# Reading an antibody interface, swap by swap

The target is an archaeal beta-barrel assembly-enhancing protease, possibly just one domain of it: MAMSTNETRGNEAFKKALRLLSSEGLNGAMMVVERELENNPESWEAWSAKADILYFQGKYETALQCCETALSQNPDNALTFNIKGNILYKLGRYKEAIECYDRAIELEPLLVRAWYNKKLASELQLKRSSPTVRYLSSRESRKSKR

The starting binder is an antibody Fv with a heavy and a light chain: VH: QVQLQESGPGLVKPSETLSLTCTVSGFSISPYGWHWVRQAPGKGLEWLGVITSNGKALYNTPFTSRLTISVDTSKNQFSLKLSSVTAADTAVYYCARGSSTSFAHWGQGTLVTVSS VL: EIVLTQSPDFQSVTPKEKVTITCRASQSIVFNVHWYQQKPDQSPKLLIKHASTLVSGIPSRFSGSGSGTDFTLTINSLEAEDAATYYCQQFAHPQATFGQGTKLEIK

Predicted structure:
């Protein structure tokens, strides 16, 4: 399969494993992904799926490492950038999350979720950067007033 | 240094297809979005669409039935075809590289006139 | 579609004056607006990205501000070479749009 480029999501069995809703289902999906990685440690698809499973489990730092590994194998994957953005968003690293969503959008402009995620992260980043109140903080009296 | 250069016929007859190519030099087409923007004489800028290196395109809504944007990564080029043109399609056509939703790199533009 | 409406359409200005140009979005784009300068027979030139970030190499007399739906481009001390048309642009939605432009002329 050369660079058809439009159809990198051909692993339907893999996607089926990710649709499990329970923690037992997520554990089963993880077993499938880890078996694939034993046999094919260069599979960026498997690393990306592992990152997504870890993200749903709340294991954000480990999920981020898996995203980095997936991107080292395929730096042009919009889905992995979106997953990385989600992880960074949960870690409160909104500027970095926005950068990841921008990369996802540049690679896949029809990935509607990346646009929405960027809007949310941008709103939180704006709040953090905005002066909440340019209030006269003239209460510098250490000892007494006047 | 990134350079973009539009090329193609400067005169197109009504009802025919306008066809332009943008050649990118000094930079790889992947992983950026590559845009077409036009400007009718004396008018403002109008965004036409974007394509990625993997062939995914998004078009401005009024153009979805007439516009095709394509990419050839082996030639570091992307192209525009606009079918069924009228005098209203007379404009300067620009190609541009997208980055973080802005356009920092633009071609010099090429005028295409639609006339009998 | 997000419509960007600039004001004014045209302004005759005197060198050294402070000039402001506004851009209003039809719905919130947070800070995802960019500003361009276009001189006659030239390609647009990016001045400011994400409402307020000055692009490297652009003179510090240019600044941008705003968030949500209301944005402003400011030229703090106009130079003769700043006579041009100015556009705001967004791509915070899957349809990129430009404002209609604001033309500045030296009196």
């Amino acid at each position: 399969m050369a660079m058809s480029t439009n159809e990198t999501r051909g692993n339907e069995a893999f996607k089926k494993a990710l649709r499990l809703l329970s923690s037992e289902g997520l554990n089963g999906a993880m077993m499938v992904v880890e078996r694939e990685l034993e046999n094919n440690p260069e599979s960026w698809e498997a690393w990306s799926a592992k990152a997504d499973i870890l993200y749903f489990q709340g294991k954000y730092e480990t999920a981020l490492q898996c995203c980095e590994t997936a991107l080292s194998q395929n730096p042009d994957n919009a889905l992995t950038f979106n997953i990385k953005g989600n992880i960074l968003y949960k870690l409160g690293r909104y500027k970095e999350a926005i950068e990841c969503y921008d990369r996802a959008i540049e690679l896949e402009p029809l990935l509607v979720r990346a646009w929405y995620n960027k809007k949310l992260a941008s709103e939180l980043q704006l709040k953090r950067s905005s002066p909440t109140v340019r209030y006269l903080s003239s209460r510098e009296s250490r000892k007494s007033k006047r | 240094q990134v350079q973009l250069q539009e090329s193609g016929p400067g005169l197109v007859k009504p009802s025919e297809t306008l066809s332009l190519t943008c050649t990118v030099s000094g930079f790889s087409i992947s992983p950026y979005g590559w845009h077409w923007v036009r400007q009718a004489p004396g008018k403002g800028l109008e965004w036409l669409g974007v394509i990625t290196s993997n062939g995914k395109a998004l078009y401005n809504t009024p153009f979805t039935s007439r516009l095709t944007i394509s990419v050839d990564t082996s030639k570091n080029q992307f192209s525009l075809k606009l079918s069924s043109v009228t005098a209203a399609d007379t404009a300067v056509y620009y190609c541009a590289r997208g980055s973080s939703t802005s356009f920092a790199h633009w071609g010099q533009g090429t005028l295409v006139t639609v006339s009998s | 579609e997000i419509v960007l409406t600039q004001s004014p359409d045209f302004q005759s200005v005197t060198p050294k004056e402070k000039v402001t140009i506004t851009c209003r979005a039809s719905q919130s784009i947070v800070f995802n607006v960019h500003w361009y300068q276009q001189k006659p027979d030239q390609s647009p030139k990016l001045l400011i990205k994400h409402a307020s970030t000055l692009v490297s190499g652009i003179p510090s007399r240019f600044s941008g501000s705003g968030s949500g739906t209301d944005f402003t481009l400011t030229i703090n001390s106009l130079e003769a070479e700043d006579a041009a048309t100015y556009y705001c642009q967004q791509f915070a939605h899957p349809q990129a749009t430009f404002g209609q432009g604001t033309k500045l002329e030296i009196k």

The site is mostly helical, spanning target Asp102 to Leu107 and Trp115 to Ser129, with loops supplying Asp76 and Glu108 to Leu110. At the start, the heavy chain meets target Asp76 and the stretch from Asp102 to Pro109, while the light chain covers target Trp115, Ser122, Glu123 and Leu126.

Binder residues are marked heavy or light, and all others belong to the target. Numbering is sequential along each chain. Every structure and change in binding here is computed rather than measured. Each round is compared with the baseline, the best design so far.

## Round 1: light Pro94→His

Does light Pro94→His make a stronger binder, a weaker one, or no difference? A weaker one, by prediction.

Light Pro94, in CDR-L3, rests against target Trp115. The histidine variant cannot be placed reliably, so its contacts are unknown. Proline's rigid, nonpolar ring may both shape the loop and suit the tryptophan. It stays.

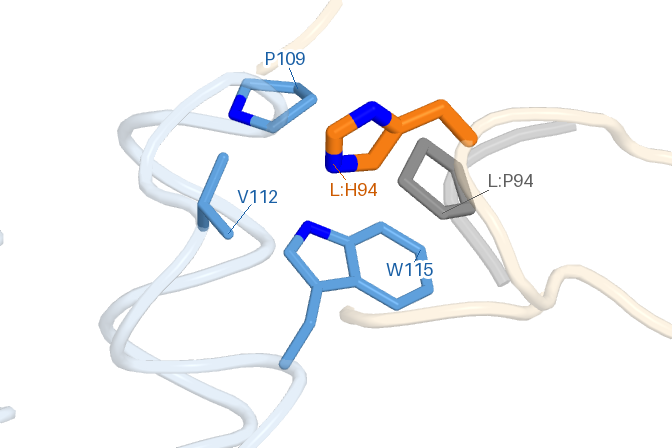
Light Pro94→His is shown with target Pro109, Val112 and Trp115, the old side chain in gray, the new in orange and the target's residues in blue. Each close-up shows one of several predicted models, with close polar atoms joined by dashes; the discussion ignores those that don't recur across predictions.

## Round 2: light Val30→Phe and light Ala92→Leu

Is the variant with light Val30→Phe and light Ala92→Leu worse at binding than the baseline? No, it is predicted to be better.

In CDR-L1, light Val30 lies against target Ser122, Glu123 and Leu126; phenylalanine trades Leu126 for Lys119. Light Leu92 only grazes Trp115, as alanine does. Elsewhere, light His50 gains a hydrogen bond to Asp102 and heavy Thr101 meets Trp115, while heavy Thr52 leaves Leu107. The broad ring may cover the helix better, but neither swap is tested alone. Both enter the baseline.

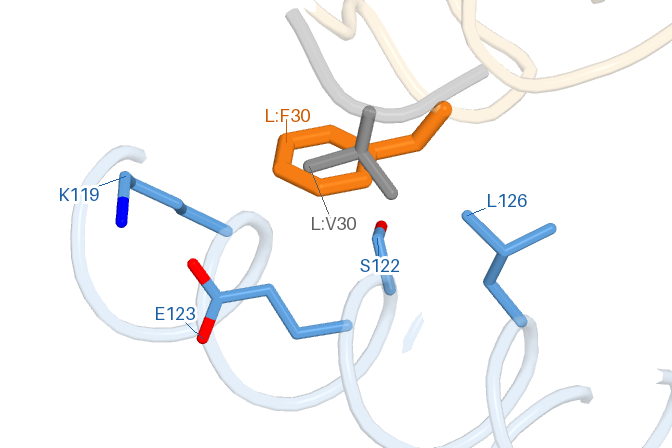
Light Val30→Phe is shown with target Lys119, Ser122, Glu123 and Leu126.

## Round 3: heavy Asn54→Leu and light Phe31→Thr

What happens to binding with heavy Asn54→Leu and light Phe31→Thr? It is expected to decrease.

Heavy Asn54, in CDR-H2, brushes target Glu108, and light Phe31, in CDR-L1, leans on Leu126. Removing that ring could cost hydrophobic contact, but the variant has no dependable structure and either swap may be responsible. Neither is kept.

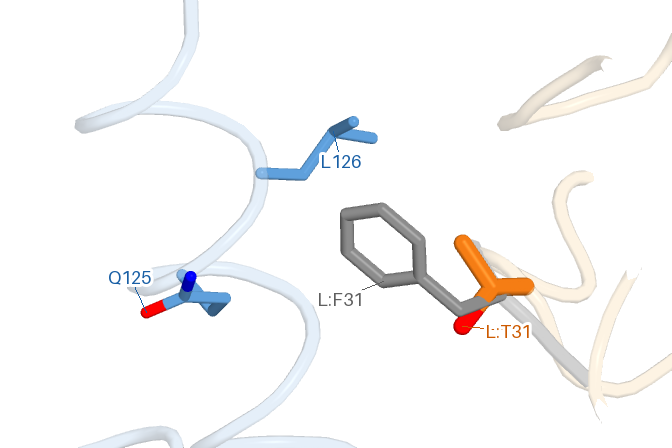
Light Phe31→Thr is shown with target Gln125 and Leu126.

## Round 4: light Phe91→Val

Where does light Phe91→Val belong: stronger, weaker or unchanged? Predicted binding is about unchanged.

This CDR-L3 position gives up its contact with target Trp115, and its backbone forms a hydrogen bond to Lys118. Light Asn32 gains a bond to Ser122, while heavy Ser100 loses contacts with Asp102 and bonds to Glu106. Gains and losses plausibly cancel, and the baseline stands.

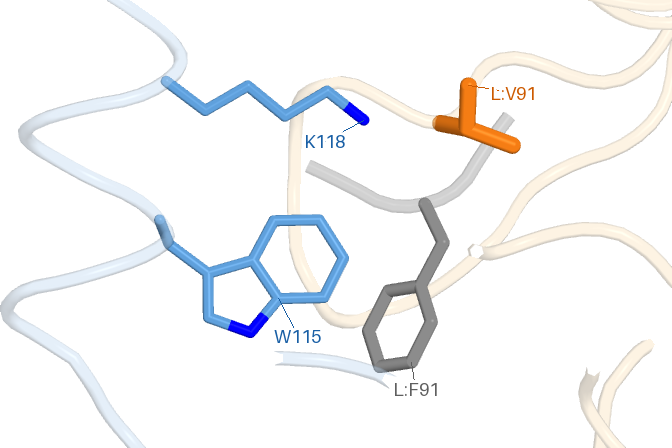
Light Phe91→Val is shown with target Trp115 and Lys118.

## Round 5: heavy Ser100→Thr

Does the heavy Ser100→Thr variant bind less well than the baseline? Yes, as modelled.

Heavy Ser100, in CDR-H3, hydrogen-bonds to the backbone and side chain of target Asp102. Threonine still touches Asp102 but loses those bonds, perhaps because its extra methyl group crowds a tight spot. A new salt bridge from heavy Arg97 to Glu106 apparently cannot compensate, and the swap is dropped.

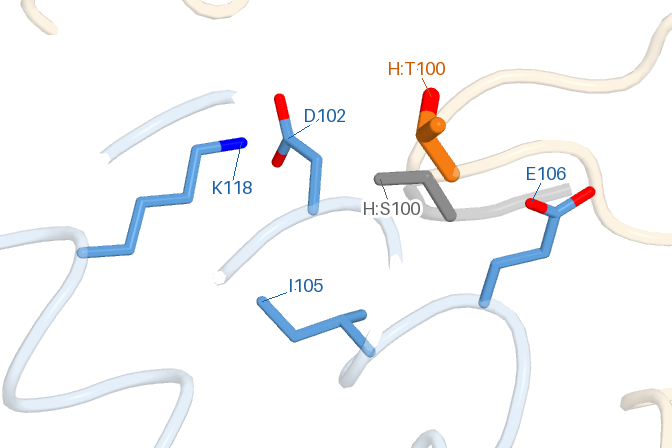
Heavy Ser100→Thr is shown with target Asp102, Ile105, Glu106 and Lys118.

## Round 6: heavy Ala57→Ile

If heavy Ala57→Ile goes in, how does binding respond? It is predicted to fall sharply.

Heavy Ala57, in CDR-H2, hardly reaches target Leu110, and no trustworthy complex emerges with isoleucine. So faint a contact does not explain so large a loss, though a bulky, branched side chain might distort the loop. Alanine remains.

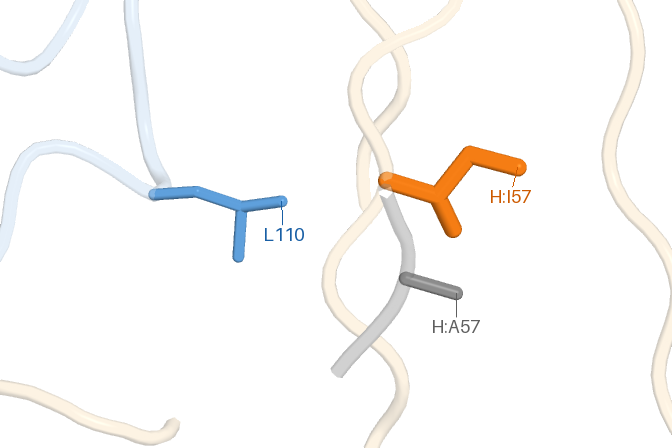
Heavy Ala57→Ile is shown with target Leu110.

## Round 7: heavy Lys56→Ile

Does heavy Lys56→Ile strengthen binding, weaken it or leave it alone? It weakens computed binding.

Heavy Lys56, also in CDR-H2, lies against target Leu110. Isoleucine might seem a natural partner for leucine, yet the variant's placement is uncertain. Lysine's flexible stem and charged tip may better suit a partly exposed position, and it stays.

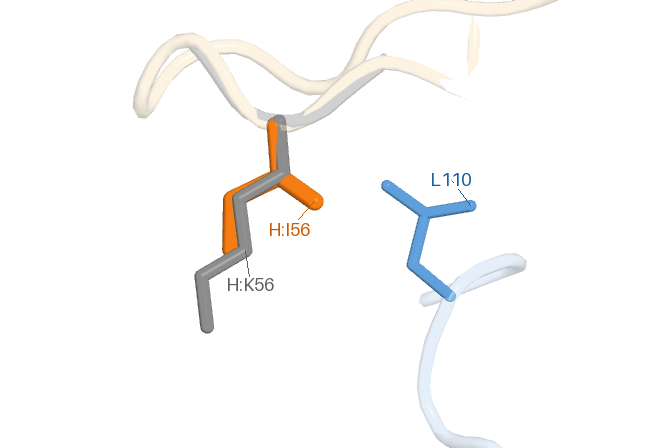
Heavy Lys56→Ile is shown with target Leu110, the variant overlaid on the earlier design's pose.

## Round 8: light Phe91→Gly

Is the light Phe91→Gly variant a poorer binder than the baseline? No, the prediction is for a better one.

Like valine, glycine loses target Trp115 and bonds through its backbone to Lys118, so that bond alone cannot explain the gain. Here heavy Thr101 also meets Ile105 and hydrogen-bonds to Lys118, and heavy Arg97 forms a salt bridge with Glu106, although heavy Ser100 loses a bond to Asp102. Removing the side chain may let CDR-H3 settle against the target. The swap joins the baseline.

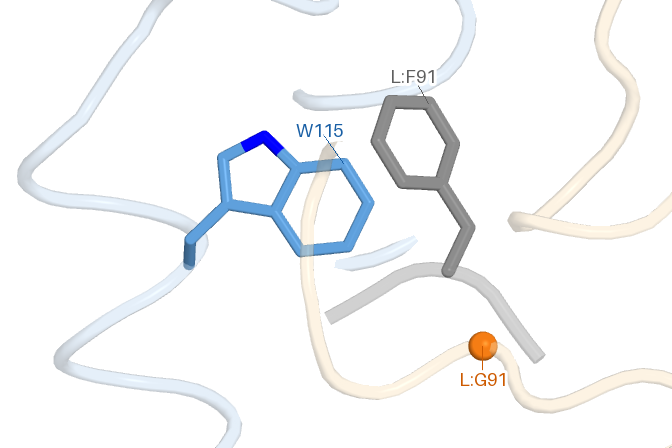
Light Phe91→Gly is shown with target Trp115.

## Round 9: heavy Lys56→Phe and light Phe30→Tyr

What do heavy Lys56→Phe and light Phe30→Tyr do to binding? Modelled binding drops steeply.

Heavy position 56 only skims target Leu110 before and after, and light position 30 keeps Ser122, Glu123 and Leu126. Heavy Thr52 loses Pro109, but the contacts explain little of the drop and single out neither swap. Both are discarded.

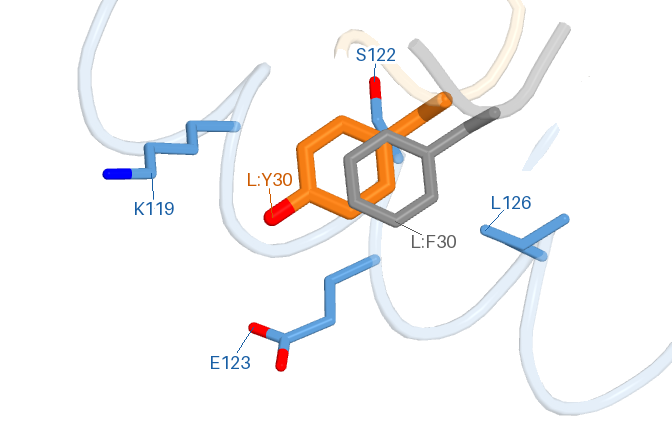
Light Phe30→Tyr is shown with target Lys119, Ser122, Glu123 and Leu126.

## Round 10: heavy Ser100→Gly

Which bin fits heavy Ser100→Gly: stronger, weaker or no change? Stronger, by prediction.

In this baseline, heavy Ser100 touches target Asp102 without bonding to it. Glycine exchanges that contact for a backbone hydrogen bond to Glu106. Together with the threonine result, this suggests that less bulk lets the loop's backbone approach the helix. Glycine is carried forward.

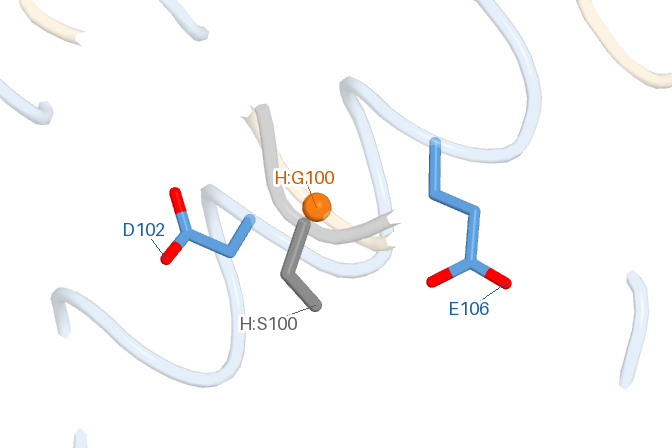
Heavy Ser100→Gly is shown with target Asp102 and Glu106.

## Round 11: heavy Thr101→Leu

Is binding worse with heavy Thr101→Leu than in the baseline? Yes, it is predicted to be far worse.

Heavy Thr101, in CDR-H3, nestles among target Ile105, Trp115 and Lys118 and hydrogen-bonds to the lysine. Leucine retains only Ile105. CDR-H1 gains backbone bonds to Arg103 and Glu106, but heavy Thr52 and heavy Leu58 lose Leu110. A larger side chain with no hydroxyl seems to shift how the heavy chain sits. Threonine stays.

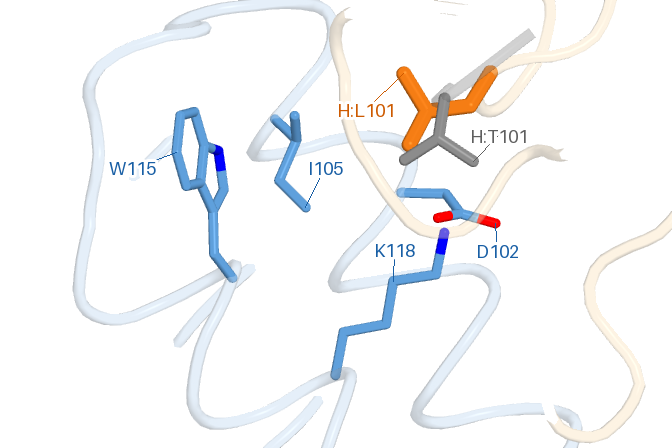
Heavy Thr101→Leu is shown with target Asp102, Ile105, Trp115 and Lys118.

## Round 12: heavy Gly98→Trp and light Phe30→Tyr

With heavy Gly98→Trp and light Phe30→Tyr in place, what happens to binding? It is expected to decrease.

Heavy Gly98, in CDR-H3, just grazes target Glu106, whereas tryptophan reaches Ile105, Pro109 and Trp115. Light Tyr30 keeps phenylalanine's partners. Meanwhile heavy Thr101 loses Ile105, and light Asn32 loses its bond to Lys118. The new tryptophan may displace useful contacts, though the tyrosine could also be responsible. The baseline holds.

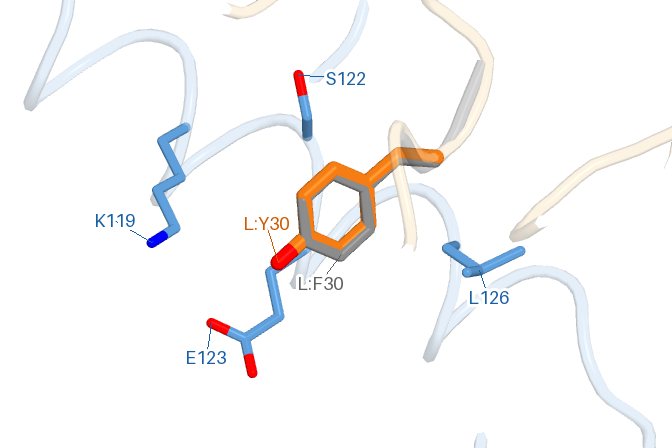
Light Phe30→Tyr is shown with target Lys119, Ser122, Glu123 and Leu126.

## Round 13: heavy Tyr32→His

Is the heavy Tyr32→His variant stronger, weaker or much the same? Its computed binding is much the same.

Either ring at this CDR-H1 position lies against target Glu106 and Leu107, suggesting that a flat surface matters more than tyrosine's hydroxyl. The baseline keeps tyrosine.

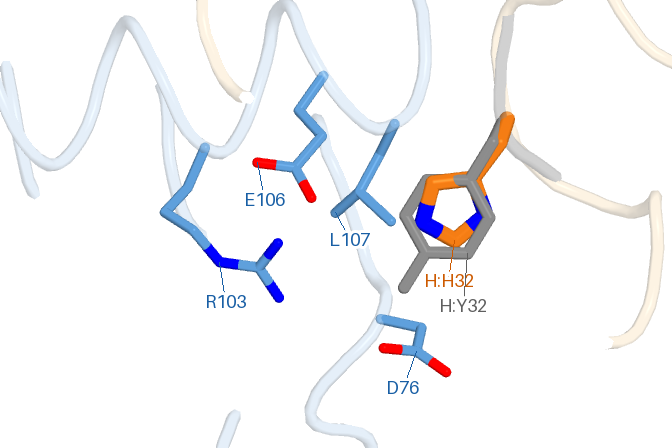
Heavy Tyr32→His is shown with target Asp76, Arg103, Glu106 and Leu107.

## Round 14: heavy Thr52→Ile and heavy Gly100→His

Do heavy Thr52→Ile and heavy Gly100→His leave binding worse than the baseline's? Yes, much worse in the prediction.

In CDR-H2, heavy Ile52 touches target Pro109 and Leu110 just as threonine does. Heavy His100 replaces glycine's backbone bond with its own bond to Glu106 and presses against Asp102 and Arg103. Heavy Ser99 also bonds to Glu106. These added contacts do not explain the loss. Crowding at heavy position 100 would fit the earlier rounds, but neither swap is isolated. Both are dropped.

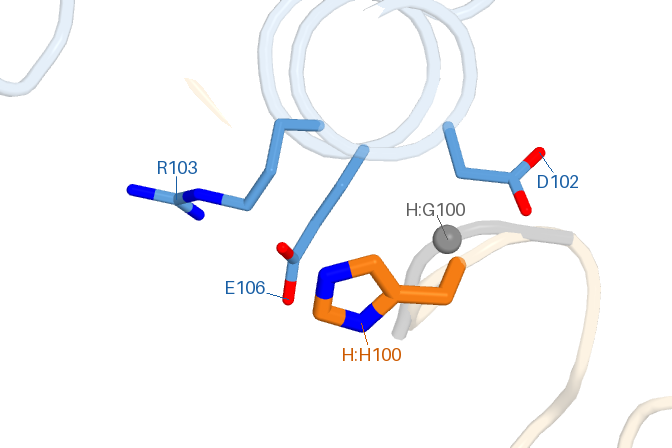
Heavy Gly100→His is shown with target Asp102, Arg103 and Glu106.

## The resulting design

The best of the series carries light Val30→Phe, light Phe91→Gly, light Ala92→Leu and heavy Ser100→Gly, and is predicted to bind far better than the start.

Its sequence is: VH: QVQLQESGPGLVKPSETLSLTCTVSGFSISPYGWHWVRQAPGKGLEWLGVITSNGKALYNTPFTSRLTISVDTSKNQFSLKLSSVTAADTAVYYCARGSGTSFAHWGQGTLVTVSS VL: EIVLTQSPDFQSVTPKEKVTITCRASQSIFFNVHWYQQKPDQSPKLLIKHASTLVSGIPSRFSGSGSGTDFTLTINSLEAEDAATYYCQQGLHPQATFGQGTKLEIK

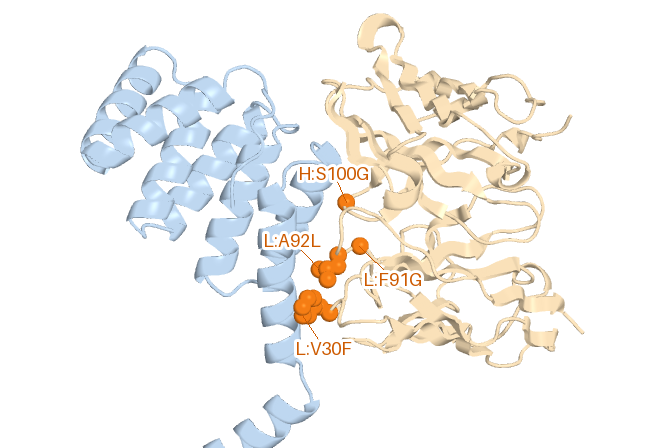
The whole final complex is shown with the target in pale blue, the binder in pale orange and the side chains that differ from the start as orange spheres.

## What this target wants from a binder

At the center, the predictions favor small residues and well-placed polar groups. Heavy Gly100 and light Gly91 offer their backbones to target Glu106 and Lys118, respectively. Heavy Thr101 fits among Ile105, Trp115 and Lys118 while bonding to the lysine. Around them, heavy Arg97 pairs its charge with Glu106, light His50 bonds to Asp102, and light Asn32 bonds to Lys118 and Ser122.

Farther out, the favored design uses rings and nonpolar surfaces. Light Phe30 and light Phe31 cover the helix from Ser122 to Leu126, and light Leu92 meets Lys119, though none is tested alone. Light Pro94 rests on Trp115, heavy position 32 accepts tyrosine or histidine, and heavy Val50, heavy Thr52 and heavy Leu58 cover the Pro109–Leu110 loop.

The predictions disfavor added bulk at heavy positions 57, 100 and 101, isoleucine at heavy 56 and histidine at light 94. Tyrosine at light 30 and tryptophan at heavy 98 are suspect, but only from paired swaps. Overall, they favor a close fit of CDR-H3 against the target over larger side chains that simply touch more of it.